The surface this binder covers is mostly helical, with a nonpolar middle and a rim of charged and polar residues. It belongs to an HTH hxlR-type domain-containing protein from a Clostridiales bacterium, and the chain shown may be one domain of it. The binder is a 76-residue minibinder whose second helix lies along the middle of the site. Every structure and every outcome described here is computed; nothing has been measured.

The target chain reads: MSEFDPSLPYDSDQMEKGLHLMESIIGGRWNPMILFMLEKGAQSYSALKNGIPYVSDTELKRKLDMLHKHGLIEKQGPADDGRKNEYRLTGFGRKIVHTLHHIMDISCQSCPPLEN

The starting binder reads: ETPFEAIERLRRRAMATTDRRRKRRLIKNAIVLFFVALLTGKESDADIERYLALLDTIDPRDKAAALGLIPDEDDQ

Predicted structure:
Amino acid sequence: MSEFDPSLPYDSDQMEKGLHLMESIIGGRWNPMILFMLEKGAQSYSALKNGIPYVSDTELKRKLDMLHKHGLIEKQGPADDGRKNEYRLTGFGRKIVHTLHHIMDISCQSCPPLEN
Amino acid sequence: ETPFEAIERLRRRAMATTDRRRKRRLIKNAIVLFFVALLTGKESDADIERYLALLDTIDPRDKAAALGLIPDEDDQ
């Protein structure tokens, strides 16, 4: 069977975007861990750095930028009261995290379903 | 054909083949199709759970190989 299947419900551009997203997330060393930490709620840069063993500042900044560009996370800028920037999952990011629980965690067959 | 029906068809073909390279590609395409469905933003939480339940029927080692998380034995 050829690689391209014209009966698929999405065109080749859409399929390429889905492939790119999948490879960018799953192929990243720290990406699942960042996303799993953010599942707990908004996190500062410091909290992410301290919670991920052995990640360098250069790597963490690059990974956060990539996740932001893909629409998985958002930055909460300083509030008017001077609070530090925090990162949080977007709605799309929450769906991706739920997906990762199913496709990367071979031992977790009872992961909680998505929130309503 | 809906995205769910396409994923199920790819899954069935992957289960039917003994060619490991073809199986891996069919599984990868099924997973990519799911990521495309997520990107559209149109799927409900219930739809997402249906898709994931379908993908959960695939052997975890086959999914890992298709995603490049473990070596494919054909790459020996």
């Amino acid at each position: 069977m050829s690689e391209f299947d014209p009966s698929l419900p999405y065109d080749s551009d859409q399929m390429e975007k889905g492939l790119h997203l999948m490879e960018s997330i799953i192929g990243g060393r720290w990406n699942p861990m960042i996303l799993f930490m953010l599942e707990k709620g908004a996190q500062s840069y410091s909290a992410l750095k301290n919670g991920i063993p052995y990640v360098s500042d250069t790597e963490l900044k690059r990974k956060l930028d990539m996740l932001h560009k893909h629409g998985l996370i958002e930055k909460q800028g300083p509030a008017d009261d001077g609070r530090k920037n925090e990162y949080r999952l977007t709605g799309f990011g929450r769906k991706i995290v739920h997906t990762l629980h199913h496709i990367m965690d071979i031992s977790c067959q009872s992961c909680p379903p998505l929130e309503n | 054909e809906t995205p769910f029906e396409a994923i199920e068809r790819l899954r069935r073909r992957a289960m039917a083949t003994t060619d490991r390279r073809r199986k891996r590609r069919l599984i990868k395409n099924a997973i990519v199709l799911f990521f495309v469905a997520l990107l559209t933003g149109k799927e409900s939480d219930a739809d997402i759970e249906r898709y994931l339940a379908l993908l959960d029927t695939i052997d975890p080692r086959d999914k890992a190989a298709a995603l490049g998380l473990i070596p494919d034995e054909d790459d020996q």

On the target, L19, L21, M22, I26, I96 and I103 supply much of the nonpolar surface. P9 and Y10 form a patch to one side, and D5, E23, K95, H98 and H102 offer charge or hydrogen bonds. In the starting model, binder V32, F35 and L39 cover the nonpolar middle, R9 and R13 pair with target D5, and K28 pairs with target E23. Each variant below is compared with the parent, meaning the best design so far.

The first variant carries two mutations in helix 2, V36A and L39M. V36 packs against target Y10, Q14 and M15, while L39 sits on K17, L21 and F92. Predicted affinity is higher, by a clear margin. A36 keeps all three neighbors and adds a hydrogen bond from its own backbone to Q14; M39 keeps K17 and L21 but leaves F92. The smaller alanine may allow a closer approach, though the pair cannot show which mutation helps. Both carry forward into the new parent.

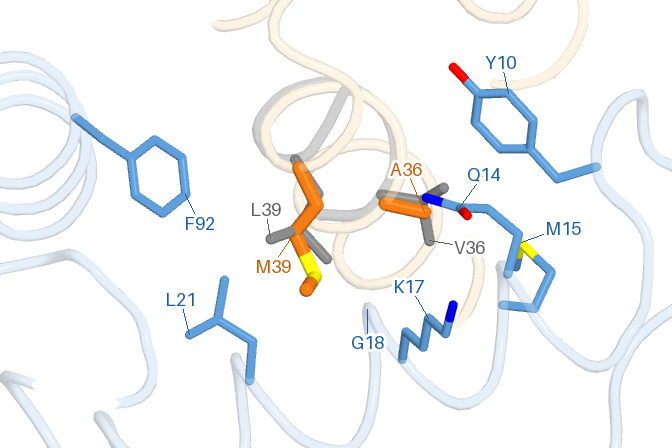
V36A and L39M near target residues Y10, Q14, M15, K17, L21 and F92, with old side chains in gray, new ones in orange and target residues in blue. Each close-up shows one of several predicted models, with close polar atoms joined by dashes; the discussion ignores those that don't recur across predictions.

Next come E49Q in helix 3 and L69A in the loop near the end of the chain. E49 hydrogen-bonds to target H98, and L69 rests on I26 and M104. The variant scores far below the parent in the prediction. Q49 has only marginal contact with H98, and A69 has none that lasts. Losing a charge at 49 or nonpolar bulk at 69 could each be responsible, and the pair leaves that open.

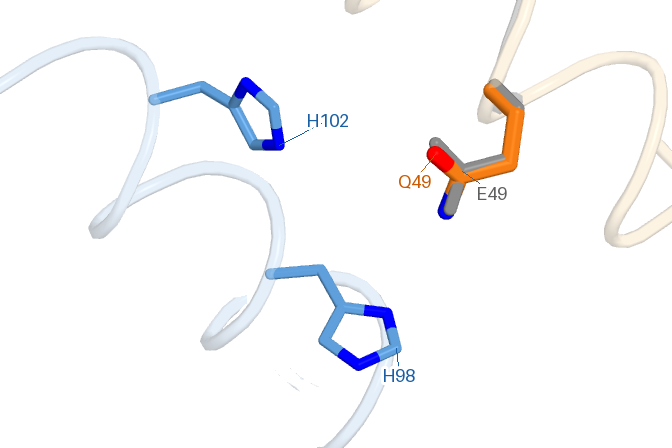
E49Q beside target residues H98 and H102.

L38Y and E43I are tested together. L38, in helix 2, lightly touches target F92, I96 and T99; E43, in the following loop, grazes Y10 and K95. The combination is predicted to be strongly deleterious, and the model no longer places the binder reliably, so there are no new contacts to interpret. Isoleucine does remove a negative charge near K95, one possible cause, but the tyrosine may matter as much.

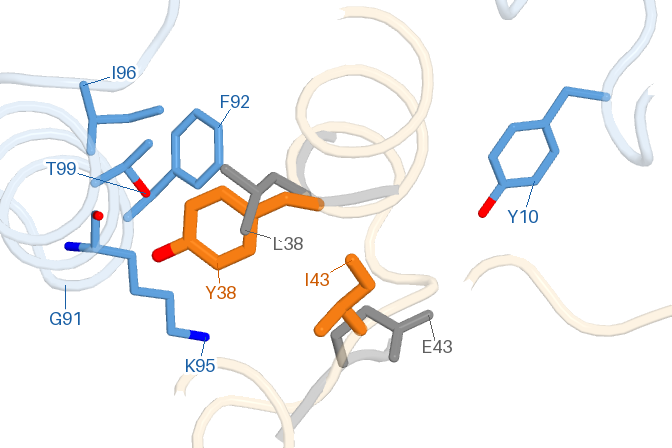
L38Y and E43I, with the variant laid onto the earlier design's pose, near target residues Y10, F92, K95, I96 and T99.

P3V changes a single residue near the start of helix 1, where P3 packs on target P9 and Y10. The mutation is predicted to be neutral. V3 holds on to Y10 but not P9, and the backbone hydrogen bond from A36 to Q14 disappears from the model. Swapping one small nonpolar side chain for another probably changes little here.

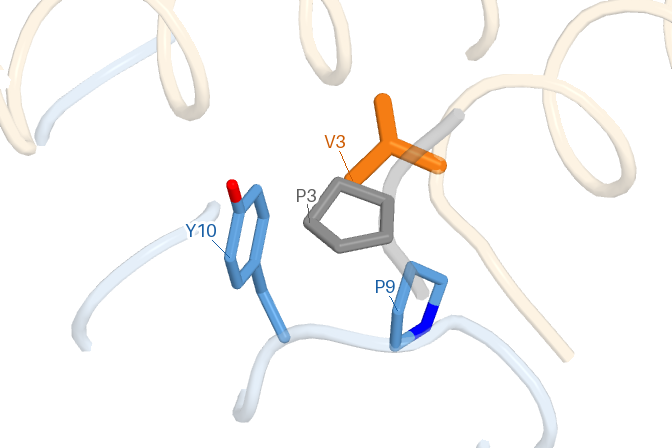
P3V beside target residues P9 and Y10.

The next variant combines A36V, which restores the original valine, with E49R. A36 touches target Y10, Q14 and M15 and has its backbone bond to Q14; E49 hydrogen-bonds to H98. By the score, this variant is inferior to the parent. V36 keeps the same three neighbors without the backbone bond, and R49 finds no stable partner. Reversing the charge beside a histidine is a plausible penalty, but the valine could contribute too.

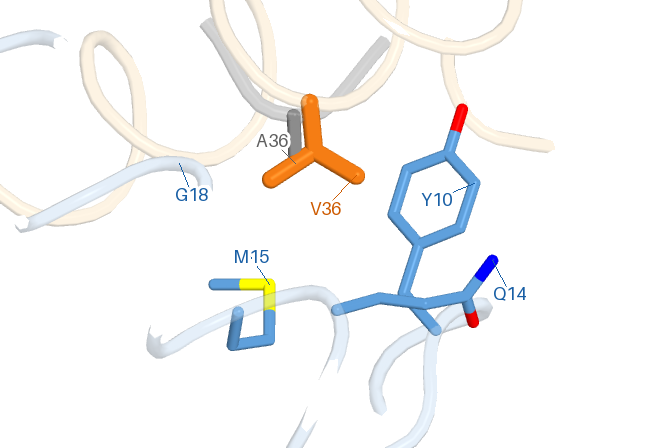
A36V near target residues Y10, Q14, M15 and G18.

R25K and I48H follow. R25, in helix 2, has no lasting target contact in the parent, whereas I48, in helix 3, lies against target K95. Together they are expected to hurt badly, and the predicted complex loses a dependable arrangement. R25K preserves the positive charge, so the polar histidine replacing a nonpolar residue by K95 is the likelier problem, though the pair does not prove it.

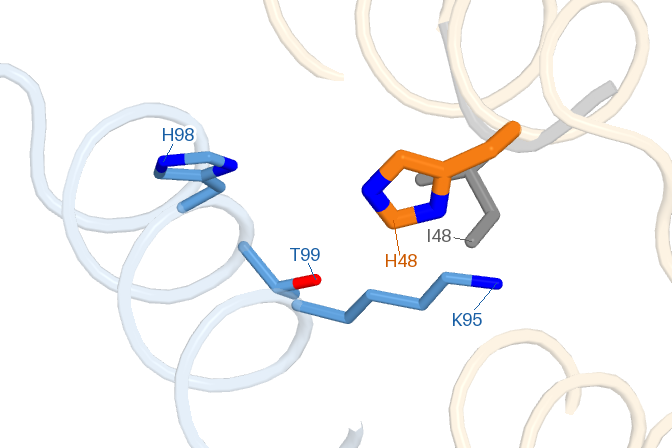
I48H near target residues K95, H98 and T99.

D59S stands alone, in the loop just before helix 4. D59 touches nothing on the target. Even so, predicted affinity is much lower. S59 makes no contact either, and the one listed loss, A64 leaving target I106, also occurs in the neutral P3V variant. The contacts therefore do not explain this result; a role for D59 within the binder itself is possible but not shown.

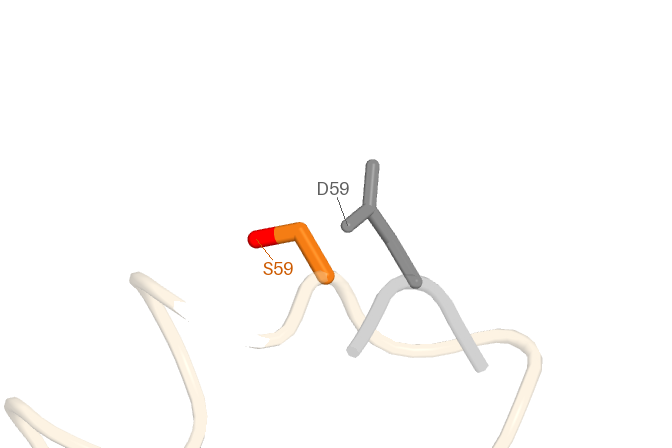
D59S, with no target residue close enough to be drawn.

A6L and E43N come as a pair. A6, in helix 1, packs on target P9, and E43 lightly meets Y10 and K95. The variant scores far below its parent, again without a trustworthy placement of the binder. Leucine is much larger than alanine and may crowd the P9 contact, while asparagine gives up the charge of E43. Neither effect can be separated from the other.

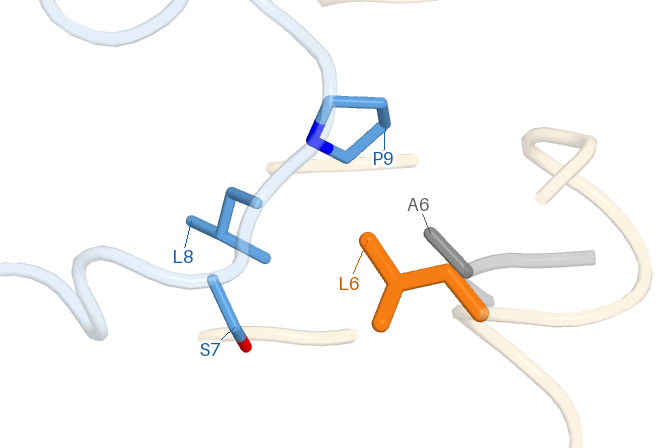
A6L near target residues S7, L8 and P9.

L67D places a charge in helix 4, where L67 packs on target M22 and I26. This single mutation is predicted to be highly deleterious, and no reliable interface emerges from the model. The likely reason is simple: a negatively charged side chain is poorly suited to a nonpolar pocket.

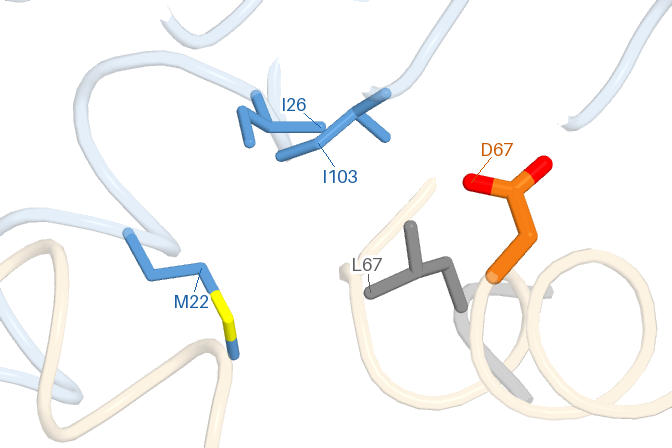
L67D near target residues M22, I26 and I103.

V32S and T40W both alter helix 2. V32 packs on target M15, L19 and M22, and T40 rests on Y10. In the prediction, the variant is far inferior to the parent. S32 keeps only L19, while W40 spreads over Y10, Q14 and K17. Elsewhere, A6 loses P9 and F35 loses L21. Trading a nonpolar side chain for a small polar one in the middle of the site is a reasonable suspect, but the bulky tryptophan is not cleared.

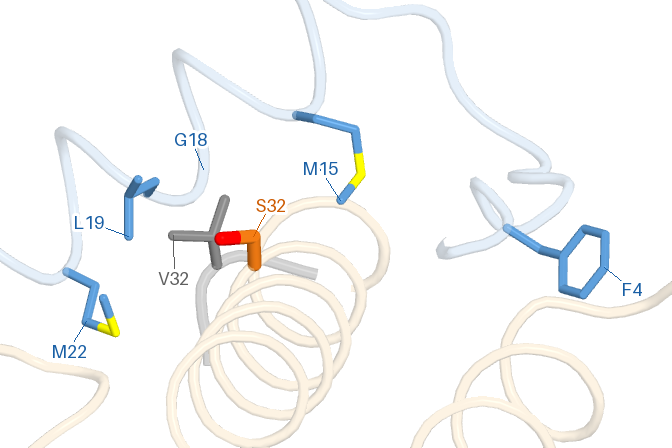
V32S near target residues F4, M15, G18, L19 and M22.

P3D and L67V are tried together. P3 packs on target P9 and Y10, and L67 covers M22 and I26. The pair is predicted to be neutral. D3 gains a hydrogen bond to Y10 but leaves P9, and V67 keeps both of its neighbors. Valine remains nonpolar, unlike the aspartate tried earlier at 67, which may be why this exchange is tolerated.

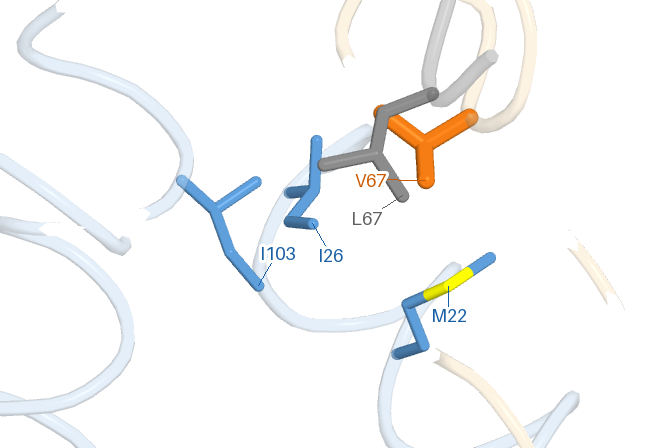
L67V near target residues M22, I26 and I103.

F35Y adds a single hydroxyl group to a central ring of helix 2. F35 packs on target G18, L21, M22, I26, I96, T99 and I103, more partners than any other binder residue has. Predicted affinity falls sharply, and the model finds no arrangement worth trusting. Placing a polar group in a largely nonpolar pocket is the probable cost.

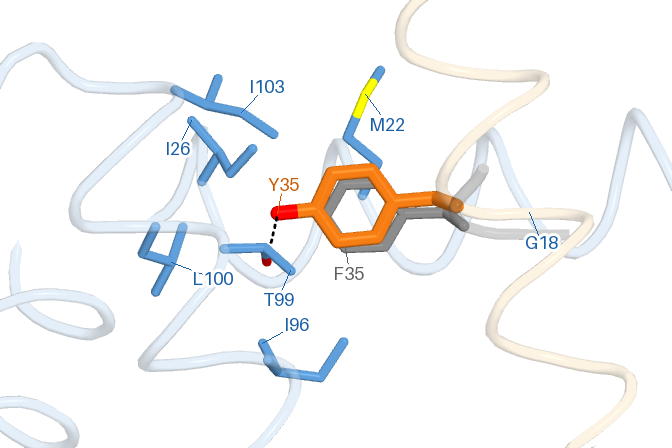
F35Y near target residues G18, M22, I26, I96, T99, L100 and I103.

V32I and L67M keep both positions nonpolar. V32 packs on target M15, L19 and M22; L67 packs on M22 and I26. The variant is expected to hurt, though less severely than many others. I32 keeps its neighbors and adds F4 and G18, while M67 trades M22 for I103. More contacts at 32 do not rescue the design, perhaps because the altered side chains fit the site less well.

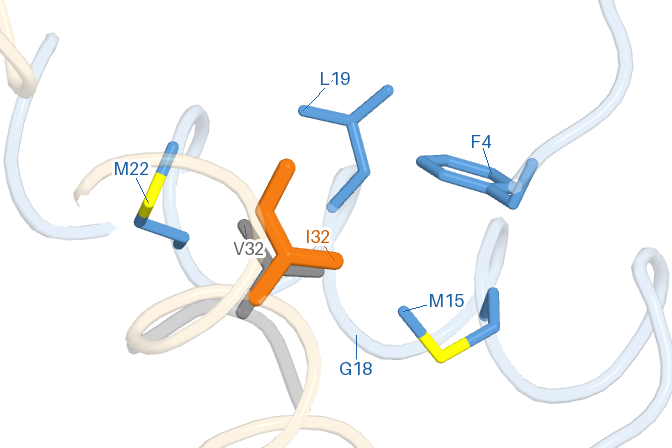
V32I near target residues F4, M15, G18, L19 and M22.

I31K and I70P are next. I31, in helix 2, lightly touches target M22, and I70, in the loop near the chain's end, has no lasting contact. Predicted affinity is far lower, and the binder's placement is no longer dependable. A lysine's charge is a poor match for nonpolar M22, but proline can also disturb the local backbone, so the cause stays open.

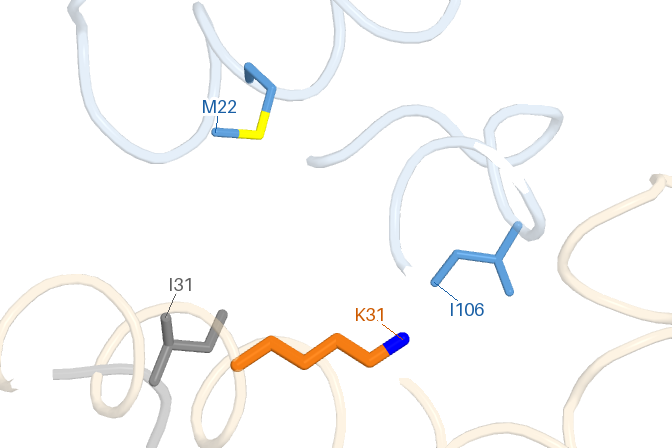
I31K near target residues M22 and I106.

F34I is a single mutation in helix 2, at a residue that packs on target T99. The variant scores far above the parent in the prediction. I34 itself touches T99 only lightly, but L38 now packs on K95 and T99, and I31 reaches I103. The A36 backbone bond to Q14 is lost. A smaller side chain without a ring may let its neighbors settle better, though the contacts only hint at this. F34I joins V36A and L39M in the new parent.

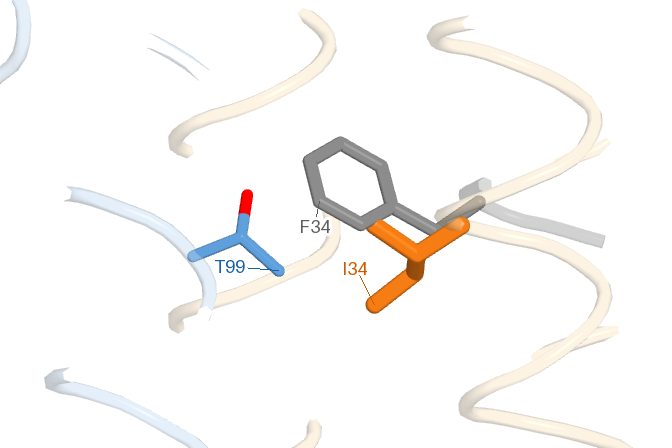
F34I beside target residue T99.

P3V returns, now in this parent, where P3 again packs on target P9 and Y10. The mutation is once more predicted to be neutral. V3 keeps both neighbors, in line with the idea that this edge accepts different small nonpolar side chains.

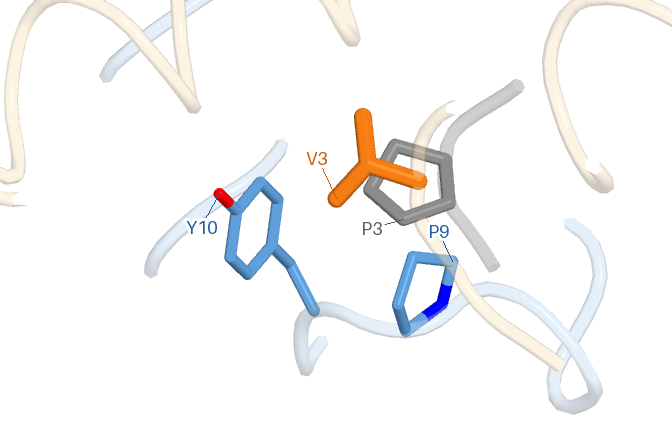
P3V in the newer parent, beside target residues P9 and Y10.

M39V tests helix 2 where M39 packs on target K17 and L21. It too is predicted to be neutral, so the parent stands. V39 keeps both contacts, and T40 gains one with Q14. Either nonpolar side chain appears adequate here.

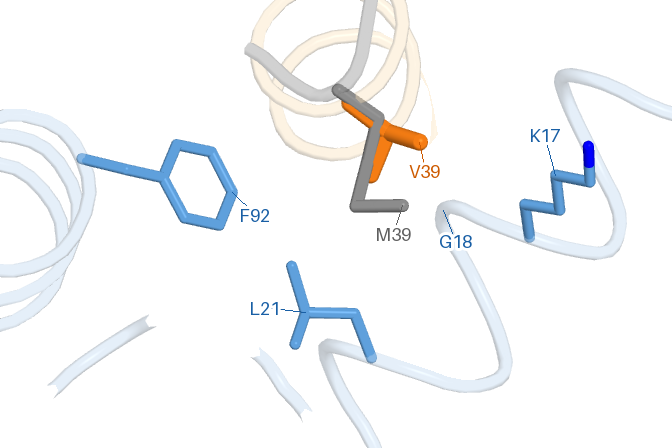
M39V near target residues K17, G18, L21 and F92.

The best design overall is therefore the starting binder with V36A, L39M and F34I, and its predicted affinity is far higher than that of the start.

The final binder reads: ETPFEAIERLRRRAMATTDRRRKRRLIKNAIVLIFAALMTGKESDADIERYLALLDTIDPRDKAAALGLIPDEDDQ

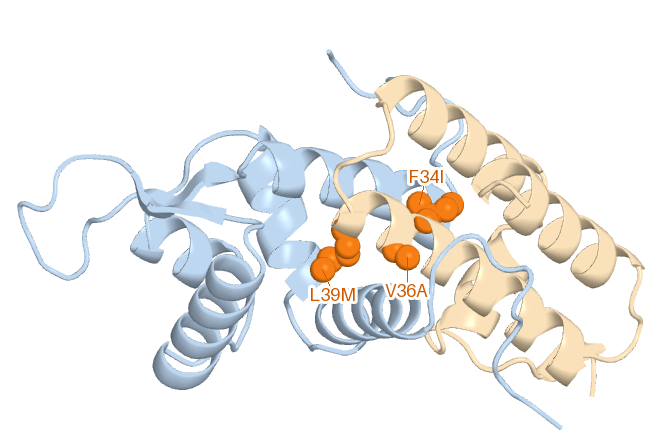
The whole final complex, with the target in pale blue, the binder in pale orange and the side chains that differ from the start as orange spheres.

What does this target want from a binder? The predictions favor a nonpolar helix 2 over the middle of the site. F35 is the clearest anchor: keep the phenylalanine, since even one added hydroxyl is strongly disfavored. Position 67 needs a nonpolar side chain; aspartate fails alone, valine is tolerated alongside P3D, and methionine is unproven because it was tested only with V32I. V32 looks best left as valine, although both of its replacements came with a second mutation. Isoleucine is favored at 34, while 39 accepts methionine or valine. Alanine at 36 belongs to the best design, but its own contribution is never isolated.

Around the rim, the final model pairs R9 with target D5, K28 with E23 and D45 with K95, matching opposite charges. E49 hydrogen-bonds to H98, and both variants that replace it do worse, each with a companion mutation. E43 hydrogen-bonds to Y10 and is also best kept until it is tested alone. Position 3 is forgiving. Above all, the predictions advise against putting charge or polarity into the nonpolar middle, and against assuming that a residue without target contacts, such as D59, is free to change.